# Minibinder design review: At2g35280-like TPR domain-containing protein

The target is an At2g35280-like TPR domain-containing protein from asterids.

Target sequence: MGGSKLMKRIGRRRSKENKNGREVIVASFESLPSEVVVEVLGRIASSSFTDFFNAKLSSKILNEAADDNYIYQQMSLEKFPVVPWRVTTEASCFLNKCKESGNPEALYRQGVVDYFSLMRIESGLESLNRAASSGHRGALYVLSIIFLFSEDDEFKKQGIRILSSIHKSKPTSGKRRLIRECRDKLREIVRMIWVVNPLVQKQRPSTCCAIRDNDVDRHERLGRRRRRRGWESDDEDDDDEVECDGCRCDREVDSVCNMFPRA

Starting minibinder: MSEEERRNAEAIARLREALAEQRELNAVVRGFKERGEEFDKDAAEQELIRIMDYANRAYWAAADSGHEEIAELYRQLLELATEVLKMLQ

Modelled complex:
Amino acid sequence: MGGSKLMKRIGRRRSKENKNGREVIVASFESLPSEVVVEVLGRIASSSFTDFFNAKLSSKILNEAADDNYIYQQMSLEKFPVVPWRVTTEASCFLNKCKESGNPEALYRQGVVDYFSLMRIESGLESLNRAASSGHRGALYVLSIIFLFSEDDEFKKQGIRILSSIHKSKPTSGKRRLIRECRDKLREIVRMIWVVNPLVQKQRPSTCCAIRDNDVDRHERLGRRRRRRGWESDDEDDDDEVECDGCRCDREVDSVCNMFPRA
Amino acid sequence: MSEEERRNAEAIARLREALAEQRELNAVVRGFKERGEEFDKDAAEQELIRIMDYANRAYWAAADSGHEEIAELYRQLLELATEVLKMLQ
């Protein structure tokens, strides 16, 4: 009995408001709790900005829900320029909302630009830390490299732990190793910005445990075995098994330093 | 002399002029800062960012092509522009 009256009221509003098929779409979202609408928009945004934008324009309910911080936090930034000076004013406002909402990719990009290019060291580190705390692997990678240049032994140890964990991480099915993805992403960004704060100008001692422990013979044996491995092997997989964490870290730091302009 | 060598020499000459102009700009901005004079920092920063974006792209194009002297001159231009960016902060 009560459900019939409710259904009649819903039907009356629909027929009054719309003479074409758009009423069915609007009515579907009108019947959902706002949290569900936000979740749906968030999944759309994480996959495609274009689809999110079109959904936002398609109804007042979606447009009103589209300002939720969760959606900006989940937003895919793949189609947006990494560097802030190549975006329109409208895109800049949008990207700032993403950053303010804690979007890990937005924080990562801003952190790299602030740290390496804009001389905003503390702001850059804060943005990178926030991205890393949200699980952003590229931010963890960059922080680990920065920590390895620190004079503080605790930060150096943390850098070794983080970078070694990234090296040992197995790829998701069909994807490259995580370390290669992080390195290539940073290289792409570094070439798009002018680097003011290059780590290459700092000297740091080797992190290799064999050198630190004065075991030169062991270090030489490891180097010989790596050089003697056959062309038949995938060097990324096999070399990781015989290389100590310190040597891996030193090699990765060298790779990053080679990304910067040479003086 | 080949046509490429002539083009490179002309590019180097223009870059040396741009470096001289940038050094003059650096001196002007430094003077404003030392005297406490006000100027439009936002406009100066926007112009500086455009110069640095161009110079950075040109640096990598030259470095990737093996034009080492041209790349070095763009690097020097970027360093001078960075000094001005620091003064604006």

None of these binders was made or tested, so all structures and binding effects are computed rather than measured.

## Helix 2 and the loop that follows it

The first variant carried I49L, in the binder's helix 2. Of the starting design and this variant, the better predicted binder was the variant. I49 had rested against target W85 and W194, whereas leucine kept only W85. Elsewhere, binder Y59 and R75 reached W194, while binder N56 lost its hydrogen bond to the backbone of target I193 and binder T82 left target M119. The benefit may have come from this rearrangement more than from leucine itself. I49L became the reference, the design on which further swaps were made.

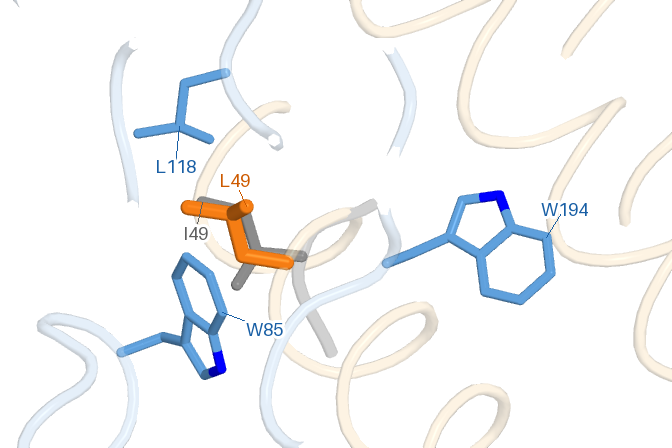
I49L near target W85, L118 and W194, with the old side chain in gray, the new one in orange and target residues in blue. In every panel, a dashed line is a polar contact in that particular model; the text follows the consensus of the predictions, so the two can differ.

With H67N, in a binder loop, predicted binding was about the same as for the reference. Neither histidine nor asparagine made a steady contact with the target, which probably explains the indifference. H67 was kept.

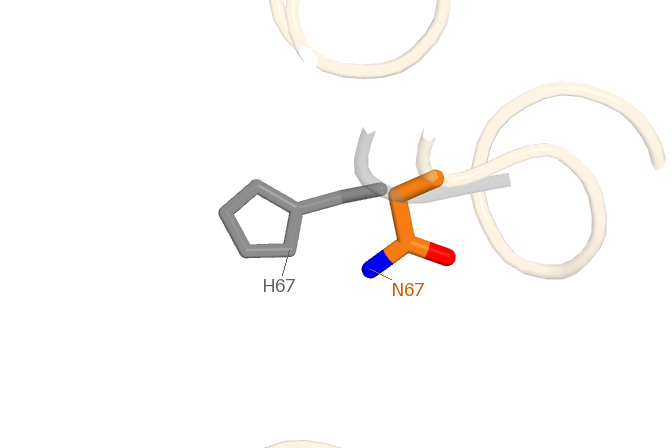
H67N, with no target residue close enough to be drawn.

## The binder's C-terminal end and target L118 to R120

According to the prediction, the L85I variant bound worse than the reference. Binder L85, in helix 3, had lain against both L118 and M119 in a target loop, but isoleucine only grazed L118. The two side chains are equally large, but isoleucine branches closer to the backbone and apparently could not span this hydrophobic patch. The swap was dropped.

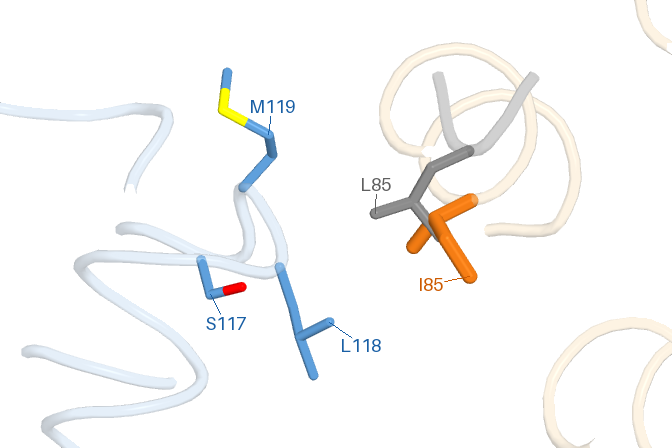
L85I near target S117, L118 and M119.

Q89R, at the binder's C-terminus, seemed binding-neutral in the model. Arginine preserved the glutamine's hydrogen bond to the backbone of target L118 and added contact with M119, but it also brought a positive charge close to target R120. The gain and the repulsion may have cancelled, and Q89 stayed.

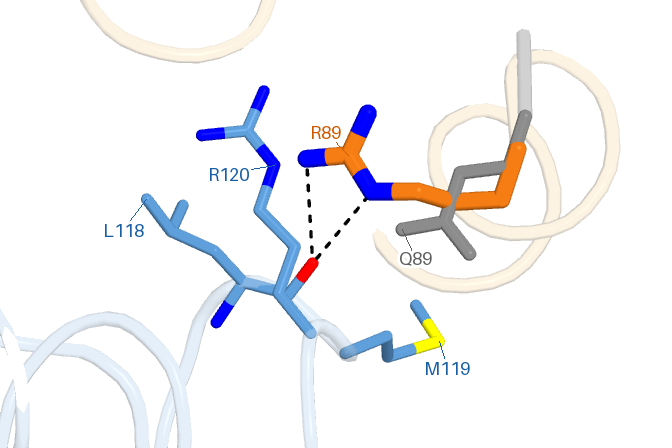
Q89R near target L118, M119 and R120.

Between the reference and the L85F variant, the better predicted binder was the reference. Phenylalanine held on to target L118 but lost M119. The salt bridge from binder E45 to target R120 also disappeared, as did contacts from binder Y59 and W60 to target W194 and F260. Gains elsewhere, including the return of binder N56's bond to target I193, evidently did not compensate. Like isoleucine, the ring failed to cover both residues that leucine reached, and L85 was retained.

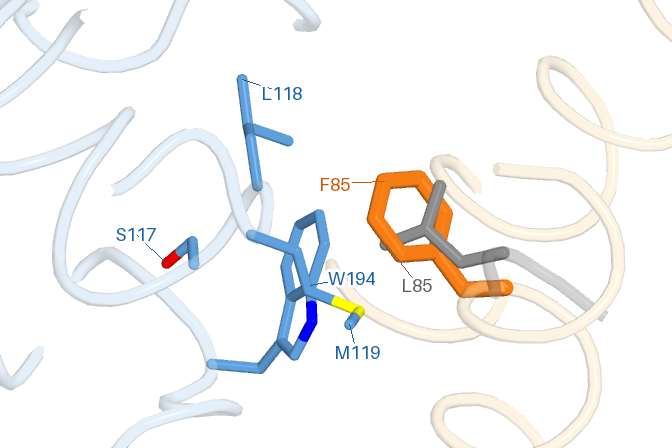
L85F near target S117, L118, M119 and W194.

## The middle of helix 2 and the face of helix 3

For D53F/L85Y, modelled binding was far looser than for the reference. Binder D53, in helix 2, had formed a hydrogen bond with target W85 and a salt bridge with R86. Phenylalanine still leaned on W85 but could supply neither polar interaction. Tyrosine at binder position 85 touched target M119 and lost L118, and the bridge from binder E45 to target R120 broke as well. Both swaps gave up contacts, so the large drop could not be assigned to either alone. Neither was kept.

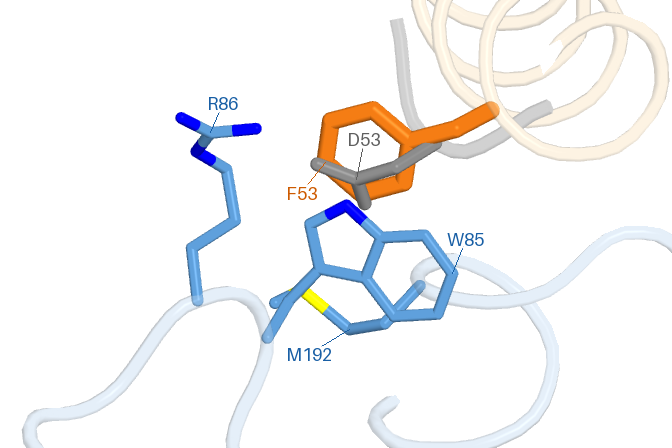
D53F near target W85, R86 and M192.

The prediction had R57H/K86G binding worse than the reference. In binder helix 2, histidine replaced an arginine uncomfortably close to target R86 and made a hydrogen bond to it, a seemingly helpful exchange. In helix 3, however, glycine retained hardly any of the lysine's contact with target M119, and glycine also tends to destabilize helices. That cost may have outweighed any benefit, but R57H was never tried alone. The pair was discarded.

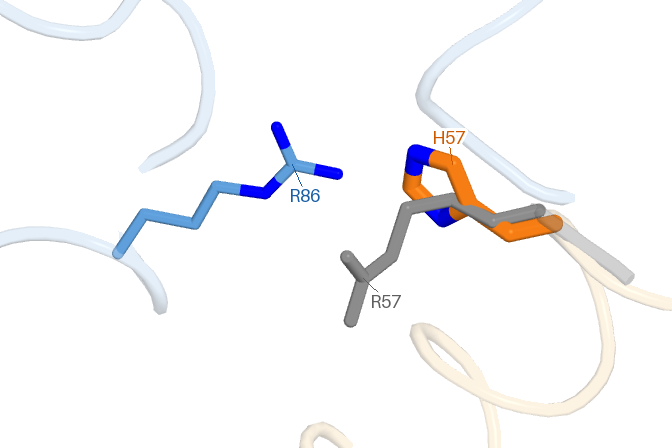
R57H near target R86.

N56Y/K86I appeared to hurt predicted binding severely. The variant could not be placed on the target with confidence, so its contacts offered no explanation. In the reference, binder N56 had hydrogen-bonded to the backbone of target R191 and nestled against I193 and W194, while binder K86 lay along target M119. A tyrosine may have been too bulky so near the target backbone, although the isoleucine could also have contributed. The reference was unchanged.

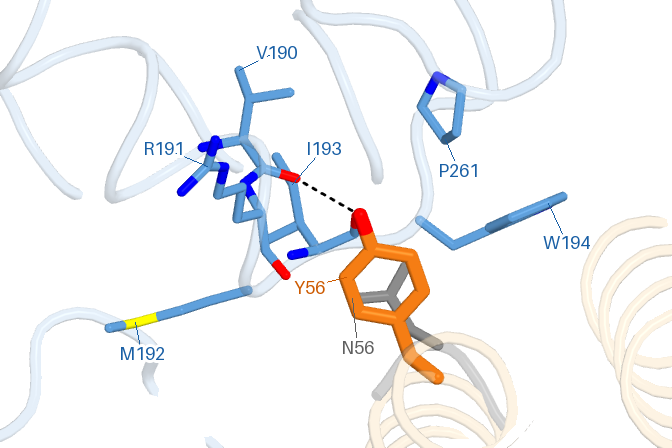
N56Y near target V190, R191, M192, I193, W194 and P261.

Of the reference and the A71E variant, the one expected to bind better was the variant. The alanine, in binder helix 3, had no steady target contact, and glutamate only brushed R262 and A263 at the target's C-terminus. Its negative charge may have suited the nearby arginine, though no salt bridge was seen.

The binder also shifted on the target. Its Y74 met target P261, L49 reached target W194, and N56 regained the bond to the I193 backbone, while N56 and Y59 left W194 and W60 left target F260. The improvement may have owed more to this repositioning than to direct contact. The new reference carried I49L/A71E.

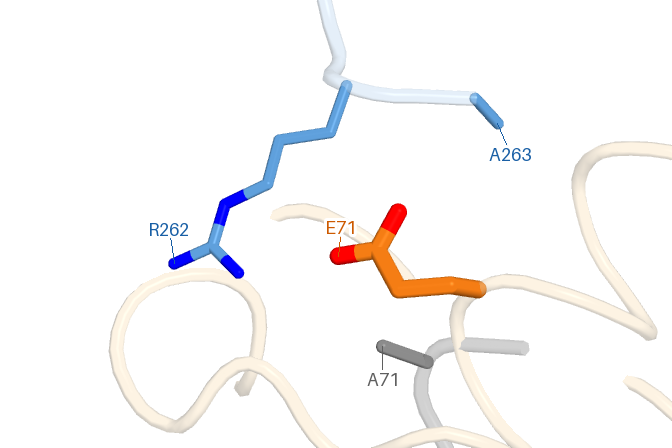
A71E near target R262 and A263.

With N56E, the binder was predicted to hold the target far more loosely than the reference did. Asparagine had hydrogen-bonded to the backbone of both target R191 and I193. Glutamate merely lay against I193, and the binder moved. Glutamate is longer, charged and unable to donate a hydrogen bond to a backbone carbonyl, so it was probably a poor fit for this close approach. The swap was not adopted.

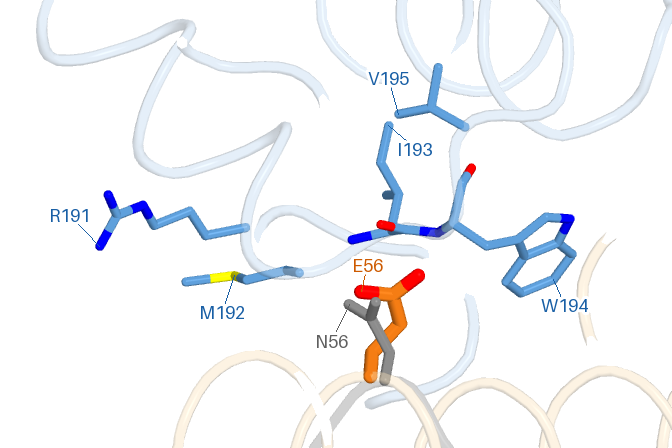
N56E near target R191, M192, I193, W194 and V195.

According to the prediction, L49I/N56S bound better than the reference. The restored isoleucine kept leucine's contacts with target W85 and W194 and added L118. Serine gave up both of asparagine's backbone hydrogen bonds and only skimmed target M192, I193 and W194. The binder shifted again, bringing its L48 against W194.

Those hydrogen bonds were therefore dispensable here, and a smaller residue at position 56 may have let the helix settle into better hydrophobic contact. Neither swap could take sole credit, and the earlier preference for leucine at 49 suggested that this position depends on its surroundings. Both were carried forward, leaving a reference that differed from the start by N56S/A71E.

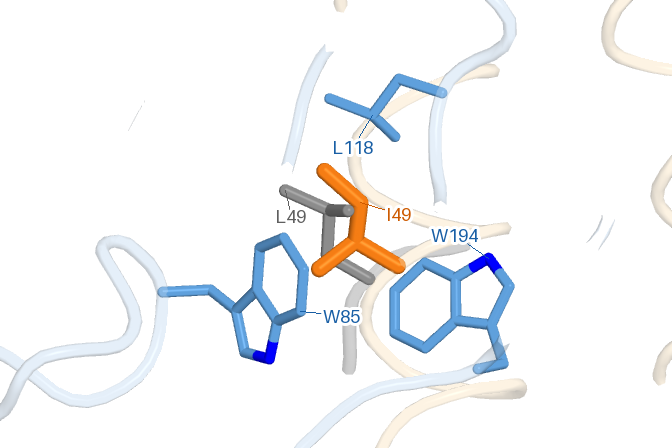
L49I near target W85, L118 and W194.

## The flanks of the interface and target W194

K86E/Q89L looked neutral for predicted binding. Glutamate lay along target M119 as lysine had, suggesting that the length of the side chain mattered more there than its charge. Leucine lost the glutamine's hydrogen bond, by then made to the M119 backbone, and kept only a faint contact with that residue. The binder's end seemed tolerant, although opposing effects could not be excluded. The reference stood.

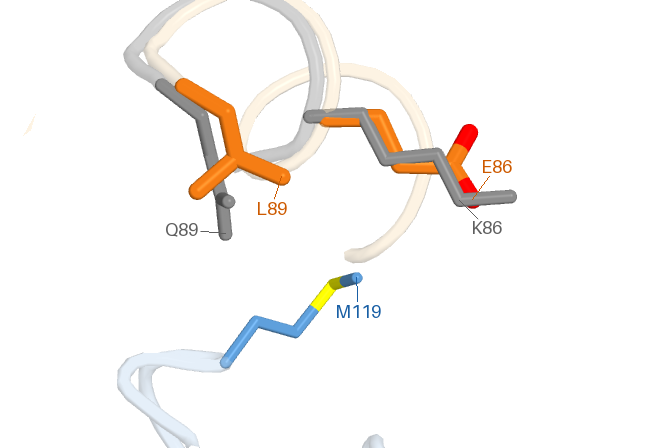
K86E/Q89L near target M119.

Between the reference and G66A/Y74R, the better predicted binder by a wide margin was the reference. Binder G66, in a loop, had no steady target contact, and alanine just reached target R262. In helix 3, arginine kept the tyrosine's contact with target P261, added W194 and hydrogen-bonded to the R262 backbone. Binder A55 and L77 also met W194, and S56 bonded to the target I193 backbone, but binder L48 and I49 both lost W194.

These contacts did not readily explain so large a drop. Possible causes included strain from replacing a loop glycine, a positive charge near target R262, and the altered packing around W194. Neither swap was kept.

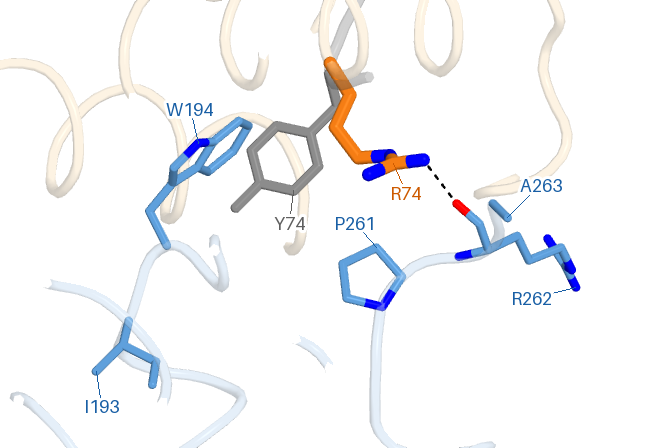
Y74R near target I193, W194, P261, R262 and A263.

For M52W/W60Y, both in binder helix 2, predicted binding was far weaker than for the reference. The model found no reliable placement for the variant. Binder M52 had pressed against target W194, and binder W60 had spanned target R191 and P261. A rigid tryptophan may not have fitted where the flexible methionine did, and tyrosine may have covered too little surface, but the two effects could not be separated. Both swaps were dropped.

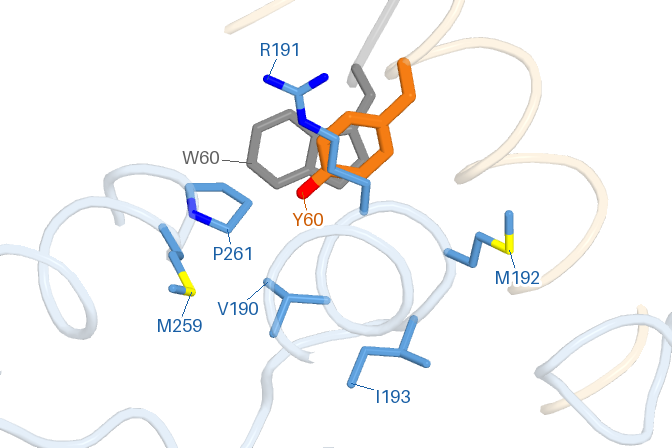
W60Y near target V190, R191, M192, I193, M259 and P261.

## The resulting design and the target's preferences

The best design overall carried N56S/A71E, with position 49 back at isoleucine. It was predicted to bind far better than the start, and its interface was modelled with confidence.

Final sequence: MSEEERRNAEAIARLREALAEQRELNAVVRGFKERGEEFDKDAAEQELIRIMDYASRAYWAAADSGHEEIEELYRQLLELATEVLKMLQ

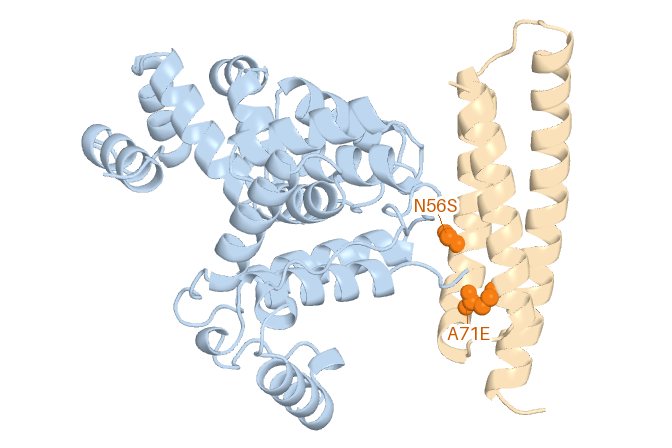
The whole final complex, with the target in pale blue, the binder in pale orange and the side chains that differ from the start as orange spheres.

The predictions favored a largely hydrophobic interface centred on target W194, which was surrounded by binder L48, I49, M52 and L78. Binder I49 also reached target W85 and L118. Target P261 was covered by the aromatic binder residues Y59, W60 and Y74, with W60 extending to target R191. At the target's L118/M119 patch, binder position 85 called for leucine over isoleucine or an aromatic ring, with binder T82 and K86 alongside M119.

Acidic binder residues suited the target's arginines: E45 paired with R120, D53 paired with R86, and E71 was favored near R262 without a steady contact. Position 56 did best with a small polar residue, serine, in combination with I49. Positions 67 and 89 appeared tolerant, and 86 accepted glutamate alongside Q89L.

The predictions argued most clearly against glutamate at binder position 56 and isoleucine or phenylalanine at 85. On the weaker evidence of paired swaps, they also discouraged bulky rings at 52 or 56, glycine at 86, and replacing D53, W60, G66 or Y74.